Interviewer: The target is an SRPBCC family protein from Bacteroidota: MTEFISERVEVTAPRSDVYNFLSDFTNFEHLMPEQIKNWKADEESCSFRIEGMADLSMRIASKSQDKNIHIVADGKNPIDYTLDCYLFEKSEDSCKVEIAFQADLNPFIKAMAARPLQNFVDMLAERLQKHFA

The starting binder is a nanobody, numbered sequentially along its chain: QVQLQESGGGLVQAGGSLRLSCAAAGRIEGILYGGWFRQAPGKEREFVGTMLWDSGKLYYADSVKGRFIISRDNAKNTVYLQMNSLKPEDTAVYYCAADAYEPNTRRNTIYWGQGTQVTVSS

A model of the two together, with the target as the first chain:
Amino acid sequence: MTEFISERVEVTAPRSDVYNFLSDFTNFEHLMPEQIKNWKADEESCSFRIEGMADLSMRIASKSQDKNIHIVADGKNPIDYTLDCYLFEKSEDSCKVEIAFQADLNPFIKAMAARPLQNFVDMLAERLQKHFA
Amino acid sequence: QVQLQESGGGLVQAGGSLRLSCAAAGRIEGILYGGWFRQAPGKEREFVGTMLWDSGKLYYADSVKGRFIISRDNAKNTVYLQMNSLKPEDTAVYYCAADAYEPNTRRNTIYWGQGTQVTVSS
Repeated sequence: MTEFISERVEVTAPRSDVYNFLSDFTNFEHLMPEQIKNWKADEESCSFRIEGMADLSMRIASKSQDKNIHIVADGKNPIDYTLDCYLFEKSEDSCKVEIAFQADLNPFIKAMAARPLQNFVDMLAERLQKHFA
Repeated sequence: QVQLQESGGGLVQAGGSLRLSCAAAGRIEGILYGGWFRQAPGKEREFVGTMLWDSGKLYYADSVKGRFIISRDNAKNTVYLQMNSLKPEDTAVYYCAADAYEPNTRRNTIYWGQGTQVTVSS
């Protein structure tokens, strides 16, 4: 089991606002960097391509109010994985967010995808922070 | 199943060159990646480089980039590793590997060759 975890970033918004934003995949389009192609989403699911890599498709599997959004691979994917958004209280007007990607990666995929996957979670966290800045 | 057979290992002086070959046989139509790993004594097996089978796109470990070249002969189902400007640090057992999709299990399987020794003397 391999895990890629973002820095825990401070987001200048109430935790509930960030939770509500992350609970709807149509909002994730605003977080997607230029390397993400063919973005499609509804409230609970999305699909896209990371340029130079494979197509990904995922859905929200469960949520813990104001604490966590748990996302799982759904549909056609090259690997099985989870993506978690963790929210931590900081103040009335701010919170901290950590994004974690977990998968069992074979040696080829680990060698080629580790840096892109680490970059992906880091970019999501950074863009979430900027979105609310 | 995929069967892999390496050849071309041996002893070479630092600064020299060596070409490894990896012939693939069996159910090769499912191969997604073909490439090379190596294991030096007392160390974990490490990635050297790979070719994506459909696109031909190449990835190399930083330690070998610019010195090693992966190529393929589609007619012979053979992947090559051209190793140039060899250093003593390149001394290892080199393994050919392939990642292949198996439709009946809906899973990828990694196939490994037996390994071939490369020794680079100073």

Where do they meet?

Designer: At a helical stretch of the target bearing Pro107, Phe108, Ile109, Ala111 and Met112, with strands and loops nearby. Binder Tyr33, Phe37, Thr50, Ala97, Asp99 and Ile110 start out gathered around target Phe108. All structures and outcomes here are computed predictions, plausible but unverified by measurement.

Interviewer: The first trial swaps Tyr33→Phe in the binder's CDR1. Which way does binding move?

Designer: Upward: predicted binding improves, and this becomes the running best. The ring keeps target Phe108 and Met112 and adds Ile109, so shedding the hydroxyl may suit this nonpolar patch. Elsewhere, binder Trp112 picks up target Pro107, while binder Leu52 leaves target Met112.

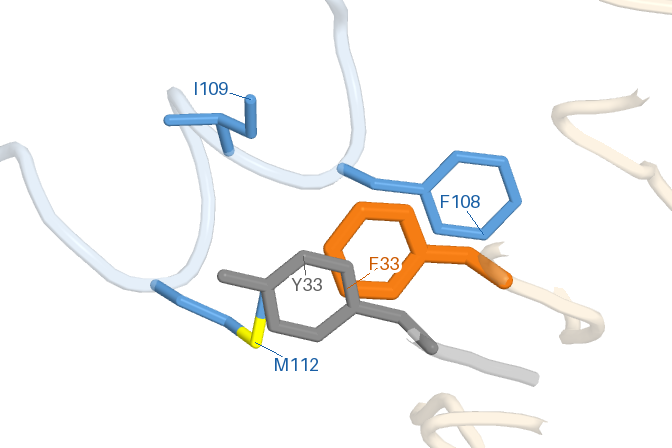
Tyr33→Phe, with the old side chain gray, the new one orange, and target Phe108, Ile109 and Met112 blue. These views use one predicted model apiece and draw its polar contacts as dashes; the description keeps to bonds found in a majority of the models.

Interviewer: Does Thr50→Arg + Tyr59→Val, in CDR2, strengthen or weaken binding?

Designer: It is predicted to strengthen it greatly, and both swaps carry forward. Binder positions 50 and 59 still rest on target Phe108 and Met112 respectively, but the pose shifts. Binder Leu52, Tyr101 and Arg106 now reach target Gly52, Lys76 and Gly75, in that order. Binder Phe33 loses target Met112, and binder Asp62 loses its salt bridge to target Arg115. The new loop contacts may explain the gain, though neither swap can claim it alone.

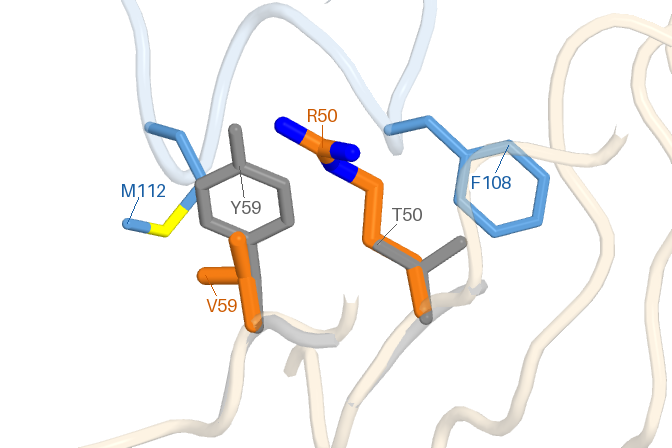
Thr50→Arg + Tyr59→Val by target Phe108 and Met112, with the old binder laid onto the new pose.

Interviewer: Does the Asp99→Leu variant, in CDR3, bind more tightly than the running best?

Designer: No, predicted binding is far weaker. Aspartate hydrogen-bonds to target Asn106, whereas leucine only packs against that residue, Pro78 and Phe108. Despite new packing elsewhere, binder Arg106 and Arg107 lose their hydrogen bonds to the target backbone. Extra nonpolar contact seems a poor trade for those bonds.

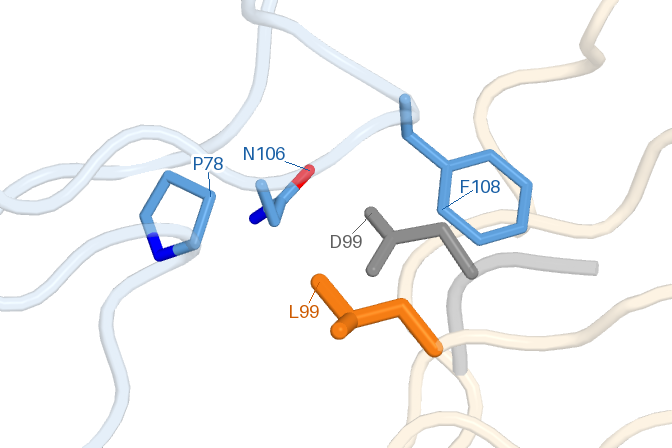
Asp99→Leu with target Pro78, Asn106 and Phe108.

Interviewer: Should I worry that Phe33→Tyr + Arg106→Tyr + Asn108→Tyr might wreck binding?

Designer: Yes, binding is predicted to worsen sharply. In the running best, binder Phe33 touches target Phe108, and CDR3's Arg106 and Asn108 pair backbone to backbone with target Asn77 and Pro78. The variant cannot be placed reliably, so which contacts give way is unclear.

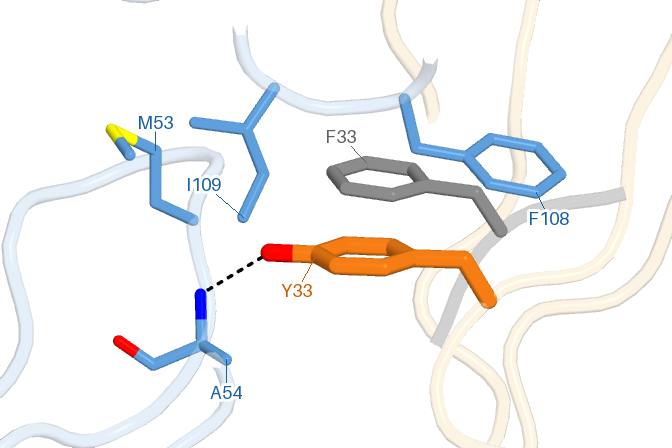
Phe33→Tyr with target Met53, Ala54, Phe108 and Ile109.

Interviewer: What happens to binding with Phe33→Trp + Asp54→Glu?

Designer: It likely falls a long way, and no dependable pose emerges. Tryptophan may crowd target Phe108, or the longer glutamate may upset the salt bridge from CDR2's Asp54 to target Arg49. This trial cannot separate the two.

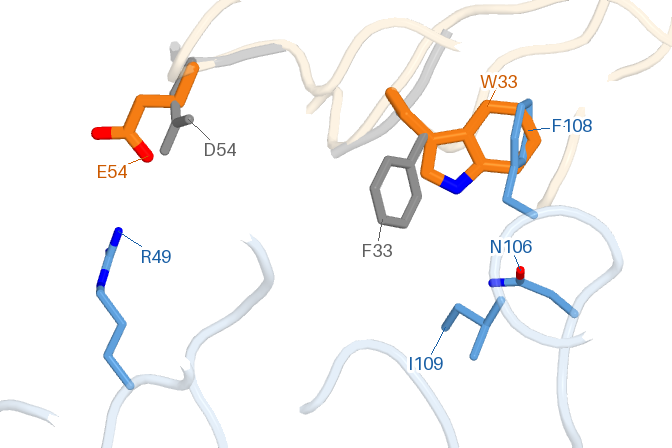
Phe33→Trp + Asp54→Glu laid onto the earlier pose, with target Arg49, Asn106, Phe108 and Ile109.

Interviewer: In which direction does Arg50→Lys + Arg107→Lys + Asn108→Asp take binding?

Designer: Steeply downward in the prediction, with the pose uncertain. Binder Arg107 normally forms a salt bridge with target Asp80 and hydrogen-bonds to the backbone of target Gly75. Lysine keeps the charge but lacks arginine's broad hydrogen-bonding tip. That could matter, as could the accompanying swaps beside target Phe108 and Pro78.

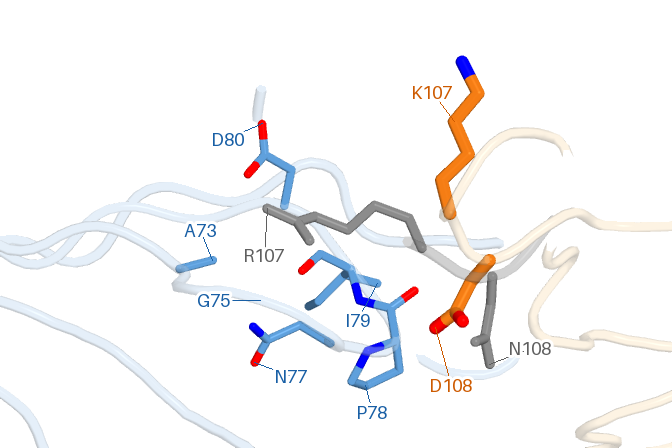
Arg107→Lys + Asn108→Asp laid onto the earlier pose, near target Gly75, Asn77, Pro78 and Asp80.

Interviewer: Is Asn108→Tyr alone expected to strengthen or weaken binding?

Designer: It is expected to weaken it considerably. Tyrosine lies against target Lys76, Asn77 and Pro78 but gives up the backbone bond to Pro78. Binder Arg106 and Arg107 also lose their bonds to target Asn77 and Gly75, suggesting that the bulky ring pushes the two loops out of alignment.

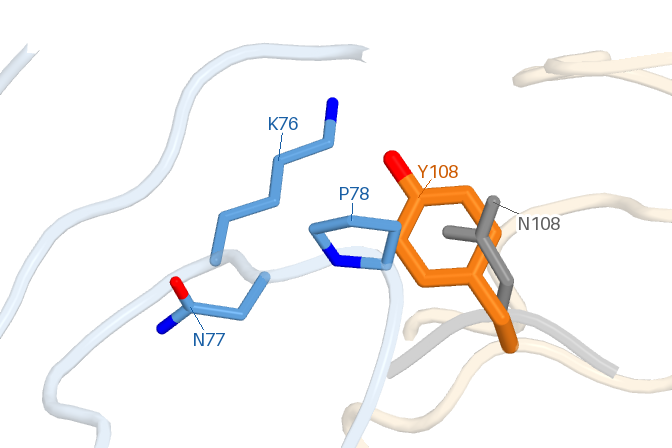
Asn108→Tyr with target Lys76, Asn77 and Pro78.

Interviewer: Does Tyr101→Leu, in CDR3, give tighter binding than the running best?

Designer: No, modelled binding is much weaker. The tyrosine lies against target Lys76, and a branched leucine may be a poor substitute for its flat ring. Without a trustworthy pose, that remains a guess.

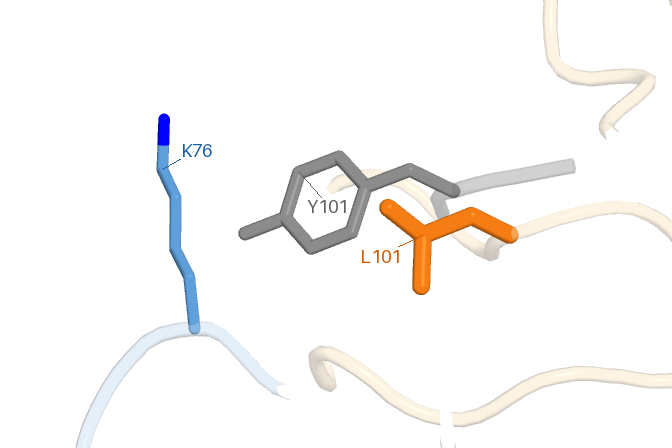
Tyr101→Leu beside target Lys76.

Interviewer: Should I worry that Gly34→Ile + Arg106→Tyr + Ile110→Val might wreck binding?

Designer: No, it is predicted to enhance it, and all three join the running best. In CDR1, Ile34 only grazes target Phe108, as glycine does. In CDR3, Tyr106 keeps the backbone bond to target Asn77 but leaves Gly75, and Val110 keeps target Asn106 and Phe108 but leaves Pro107. Binder Phe33 regains target Met112, which may help, but the contacts do not clearly explain the gain or single out a swap.

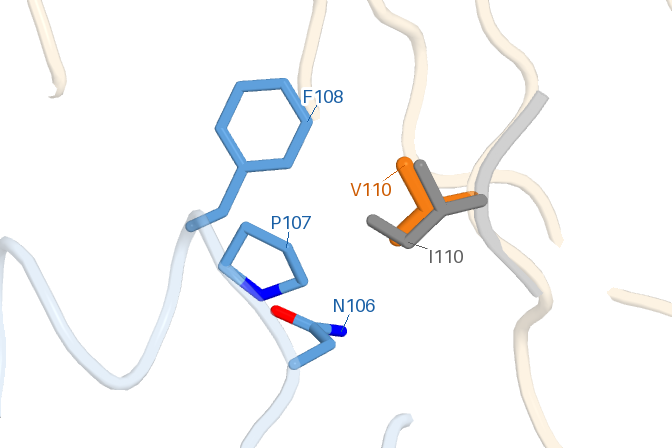
Ile110→Val with target Asn106, Pro107 and Phe108.

Interviewer: What does Ala97→Asp, in CDR3, do to binding?

Designer: Predicted binding drops heavily, and the binder finds no convincing position. The small alanine sits against target Phe108, so aspartate would probably bury a charge beside a nonpolar ring.

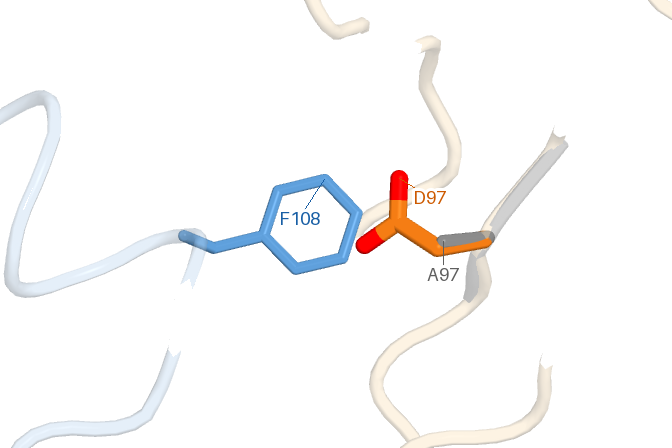
Ala97→Asp laid onto the earlier pose, beside target Phe108.

Interviewer: Which way does binding go with Phe33→Tyr + Arg50→Lys + Asp99→Asn?

Designer: Downward: computed binding deteriorates severely. All three existing residues touch target Phe108, and binder Arg50 by now also contacts target Met112 and hydrogen-bonds to the backbone of target Gly52. Even conservative swaps may disturb this cluster, but with the pose unresolved I cannot apportion blame.

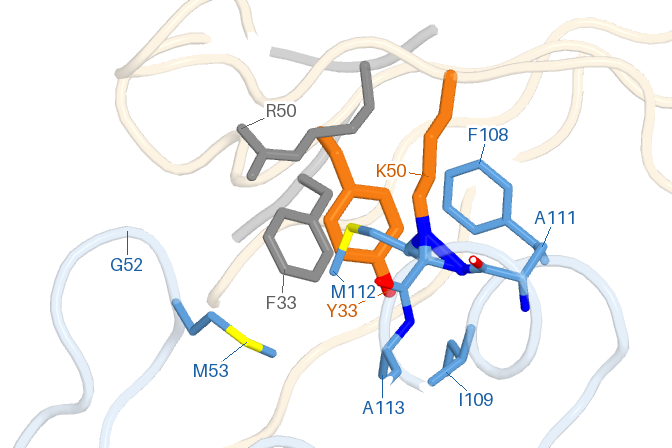
Phe33→Tyr + Arg50→Lys near target Gly52, Phe108, Ile109 and Met112.

Interviewer: Does Leu52→Ile + Ala97→Val + Arg107→Leu strengthen or weaken binding?

Designer: It is predicted to weaken it greatly. Leu107 retains packing on target Asn77, Ile79 and Asp80 but forfeits the salt bridge and the bond to target Gly75, a plausible cost. The other swaps may contribute: Ile52 scarcely reaches target Gly52, and although Val97 still meets target Phe108, binder Val110 no longer does.

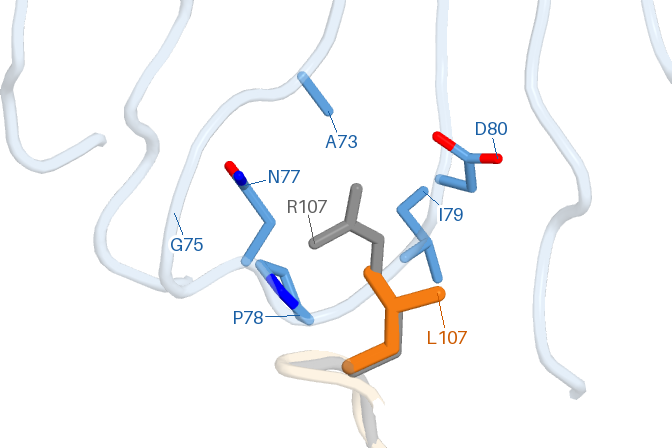
Arg107→Leu near target Gly75, Asn77, Ile79 and Asp80.

Interviewer: Does the Leu32→Ile + Tyr101→Phe variant bind more tightly than the running best?

Designer: No, it is expected to bind far more weakly. CDR1's Leu32 only brushes the target, while Ile32 settles against target Asn77 and Pro78. Phe101 keeps target Lys76 and adds Gly75, and binder Leu52 loses target Gly52. These contacts do not account for so large a drop.

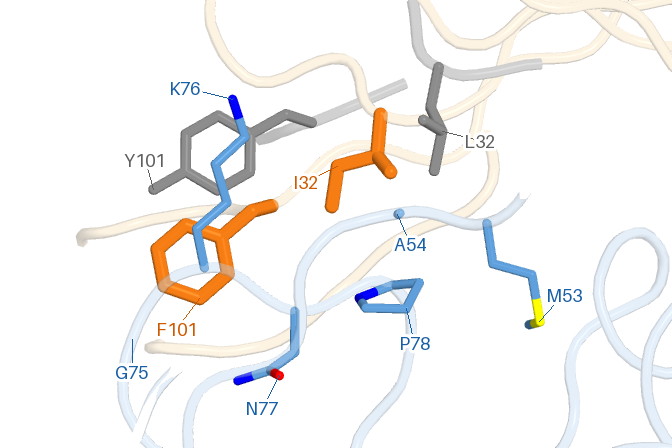
Leu32→Ile + Tyr101→Phe with target Met53, Ala54 and Gly75 through Pro78.

Interviewer: I'm worried Leu52→Ser + Asp99→Asn + Asn108→Tyr might spoil binding. Should I be?

Designer: Yes, predicted binding is much worse. Ser52 has no lasting target contact, though Asn99 preserves the hydrogen bond to target Asn106. Binder Phe33 and Phe47 lose target Met112 and Ala111, while binder Arg50 gains a bond to target Phe108's backbone. The backbone bonds to target Asn77 and Pro78 vanish, as with Asn108→Tyr alone, so that swap may be enough to explain the result.

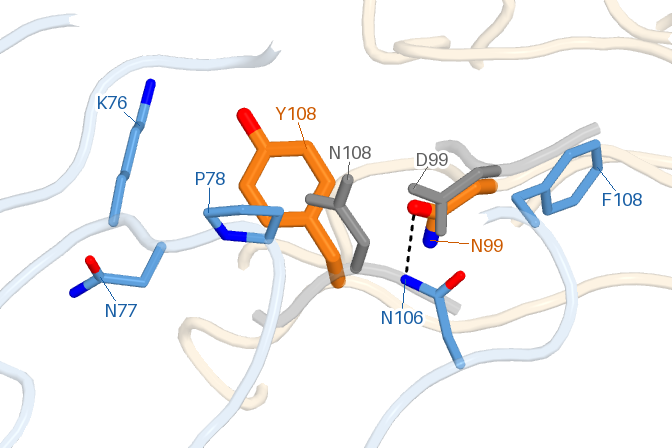
Asp99→Asn + Asn108→Tyr with target Lys76, Asn77, Pro78, Asn106 and Phe108.

Interviewer: What happens with Gly35→Glu, in CDR1?

Designer: Binding likely goes far down, and no credible pose is found. Glycine sits just within reach of target Phe108, where there is probably little room for a long, charged side chain.

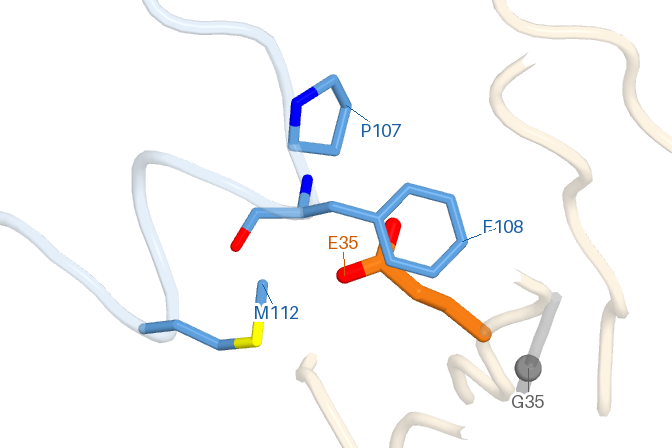
Gly35→Glu laid onto the earlier pose, with target Pro107, Phe108 and Met112.

Interviewer: In which direction does Tyr101→Asp move binding?

Designer: Downward: predicted binding deteriorates. Aspartate still touches target Lys76 and adds a salt bridge, and the backbone of binder Thr105 gains a hydrogen bond to that lysine. The contacts alone do not explain the loss, though charge pairing may not repay the cost of shedding water and losing the ring.

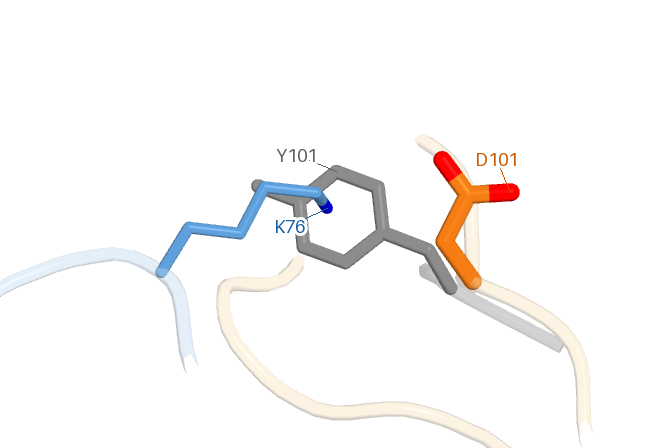
Tyr101→Asp beside target Lys76.

Interviewer: Is Arg107→His predicted to strengthen or weaken binding?

Designer: The prediction is a large weakening. Histidine lies against target Pro78, Ile79 and Asp80 but makes neither the salt bridge to Asp80 nor the bond to target Gly75. Arginine's reach and charge both appear to matter.

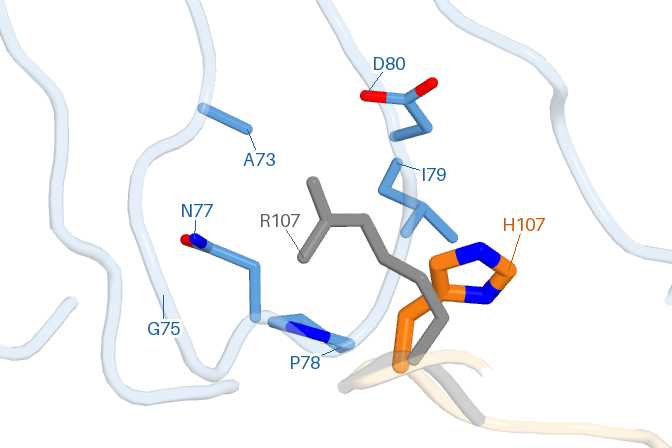
Arg107→His near target Gly75, Pro78, Ile79 and Asp80.

Interviewer: Does Leu32→Ile + Arg50→Asn + Val110→Leu give tighter binding than the running best?

Designer: No, computed binding is far weaker, and the placement is unreliable. Asparagine may be too short to span target Gly52, Phe108 and Met112 as arginine does, or Leu110 may fit poorly against target Asn106 and Phe108. Ile32 could also contribute.

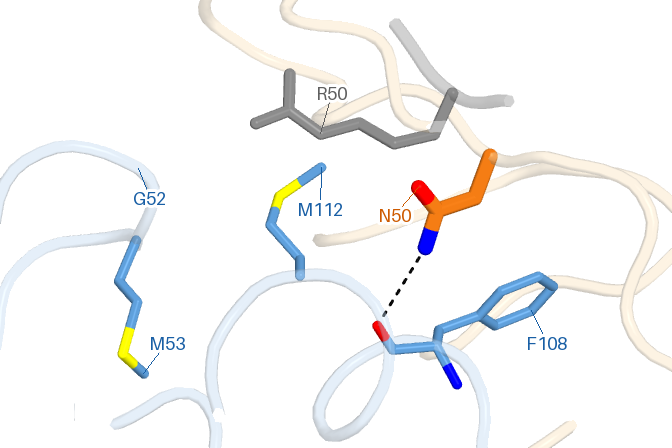
Arg50→Asn with target Gly52, Met53, Phe108 and Met112.

Interviewer: Which design comes out best overall?

Designer: The one carrying Tyr33→Phe + Gly34→Ile + Thr50→Arg + Tyr59→Val + Arg106→Tyr + Ile110→Val, predicted to bind far better than the start, with a confidently modelled interface. Its sequence is: QVQLQESGGGLVQAGGSLRLSCAAAGRIEGILFIGWFRQAPGKEREFVGRMLWDSGKLVYADSVKGRFIISRDNAKNTVYLQMNSLKPEDTAVYYCAADAYEPNTYRNTVYWGQGTQVTVSS

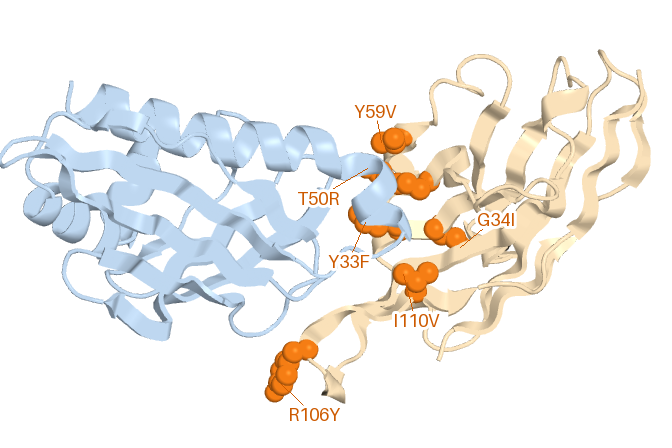
The final complex, with the target pale blue, the binder pale orange, and side chains that differ from the start as orange spheres.

Interviewer: So what does this target want from a binder?

Designer: The predictions favor a largely nonpolar cradle for target Phe108 and its helix, built from binder Phe33, Val59, a small Ala97 and Val110, plus framework Phe37, Phe47 and Trp112. Beside it, binder Asp99 hydrogen-bonds to target Asn106, and the long binder Arg50 reaches target Gly52, though position 50 is never varied alone.

They also favor a CDR3 that follows the target loop from Gly75 to Asp80. That means binder Tyr101 against target Lys76, binder Arg107 paired with target Asp80, and backbone bonds from binder positions 106 and 108. Either arginine or tyrosine supplies that bond at 106, while 108 fares better as a compact asparagine.

On the binder, they argue against acidic side chains at 35 and 97, tyrosine at 33 or 108, leucine or aspartate at 101, and trading the polar bonds of Asp99 or Arg107 for packing alone.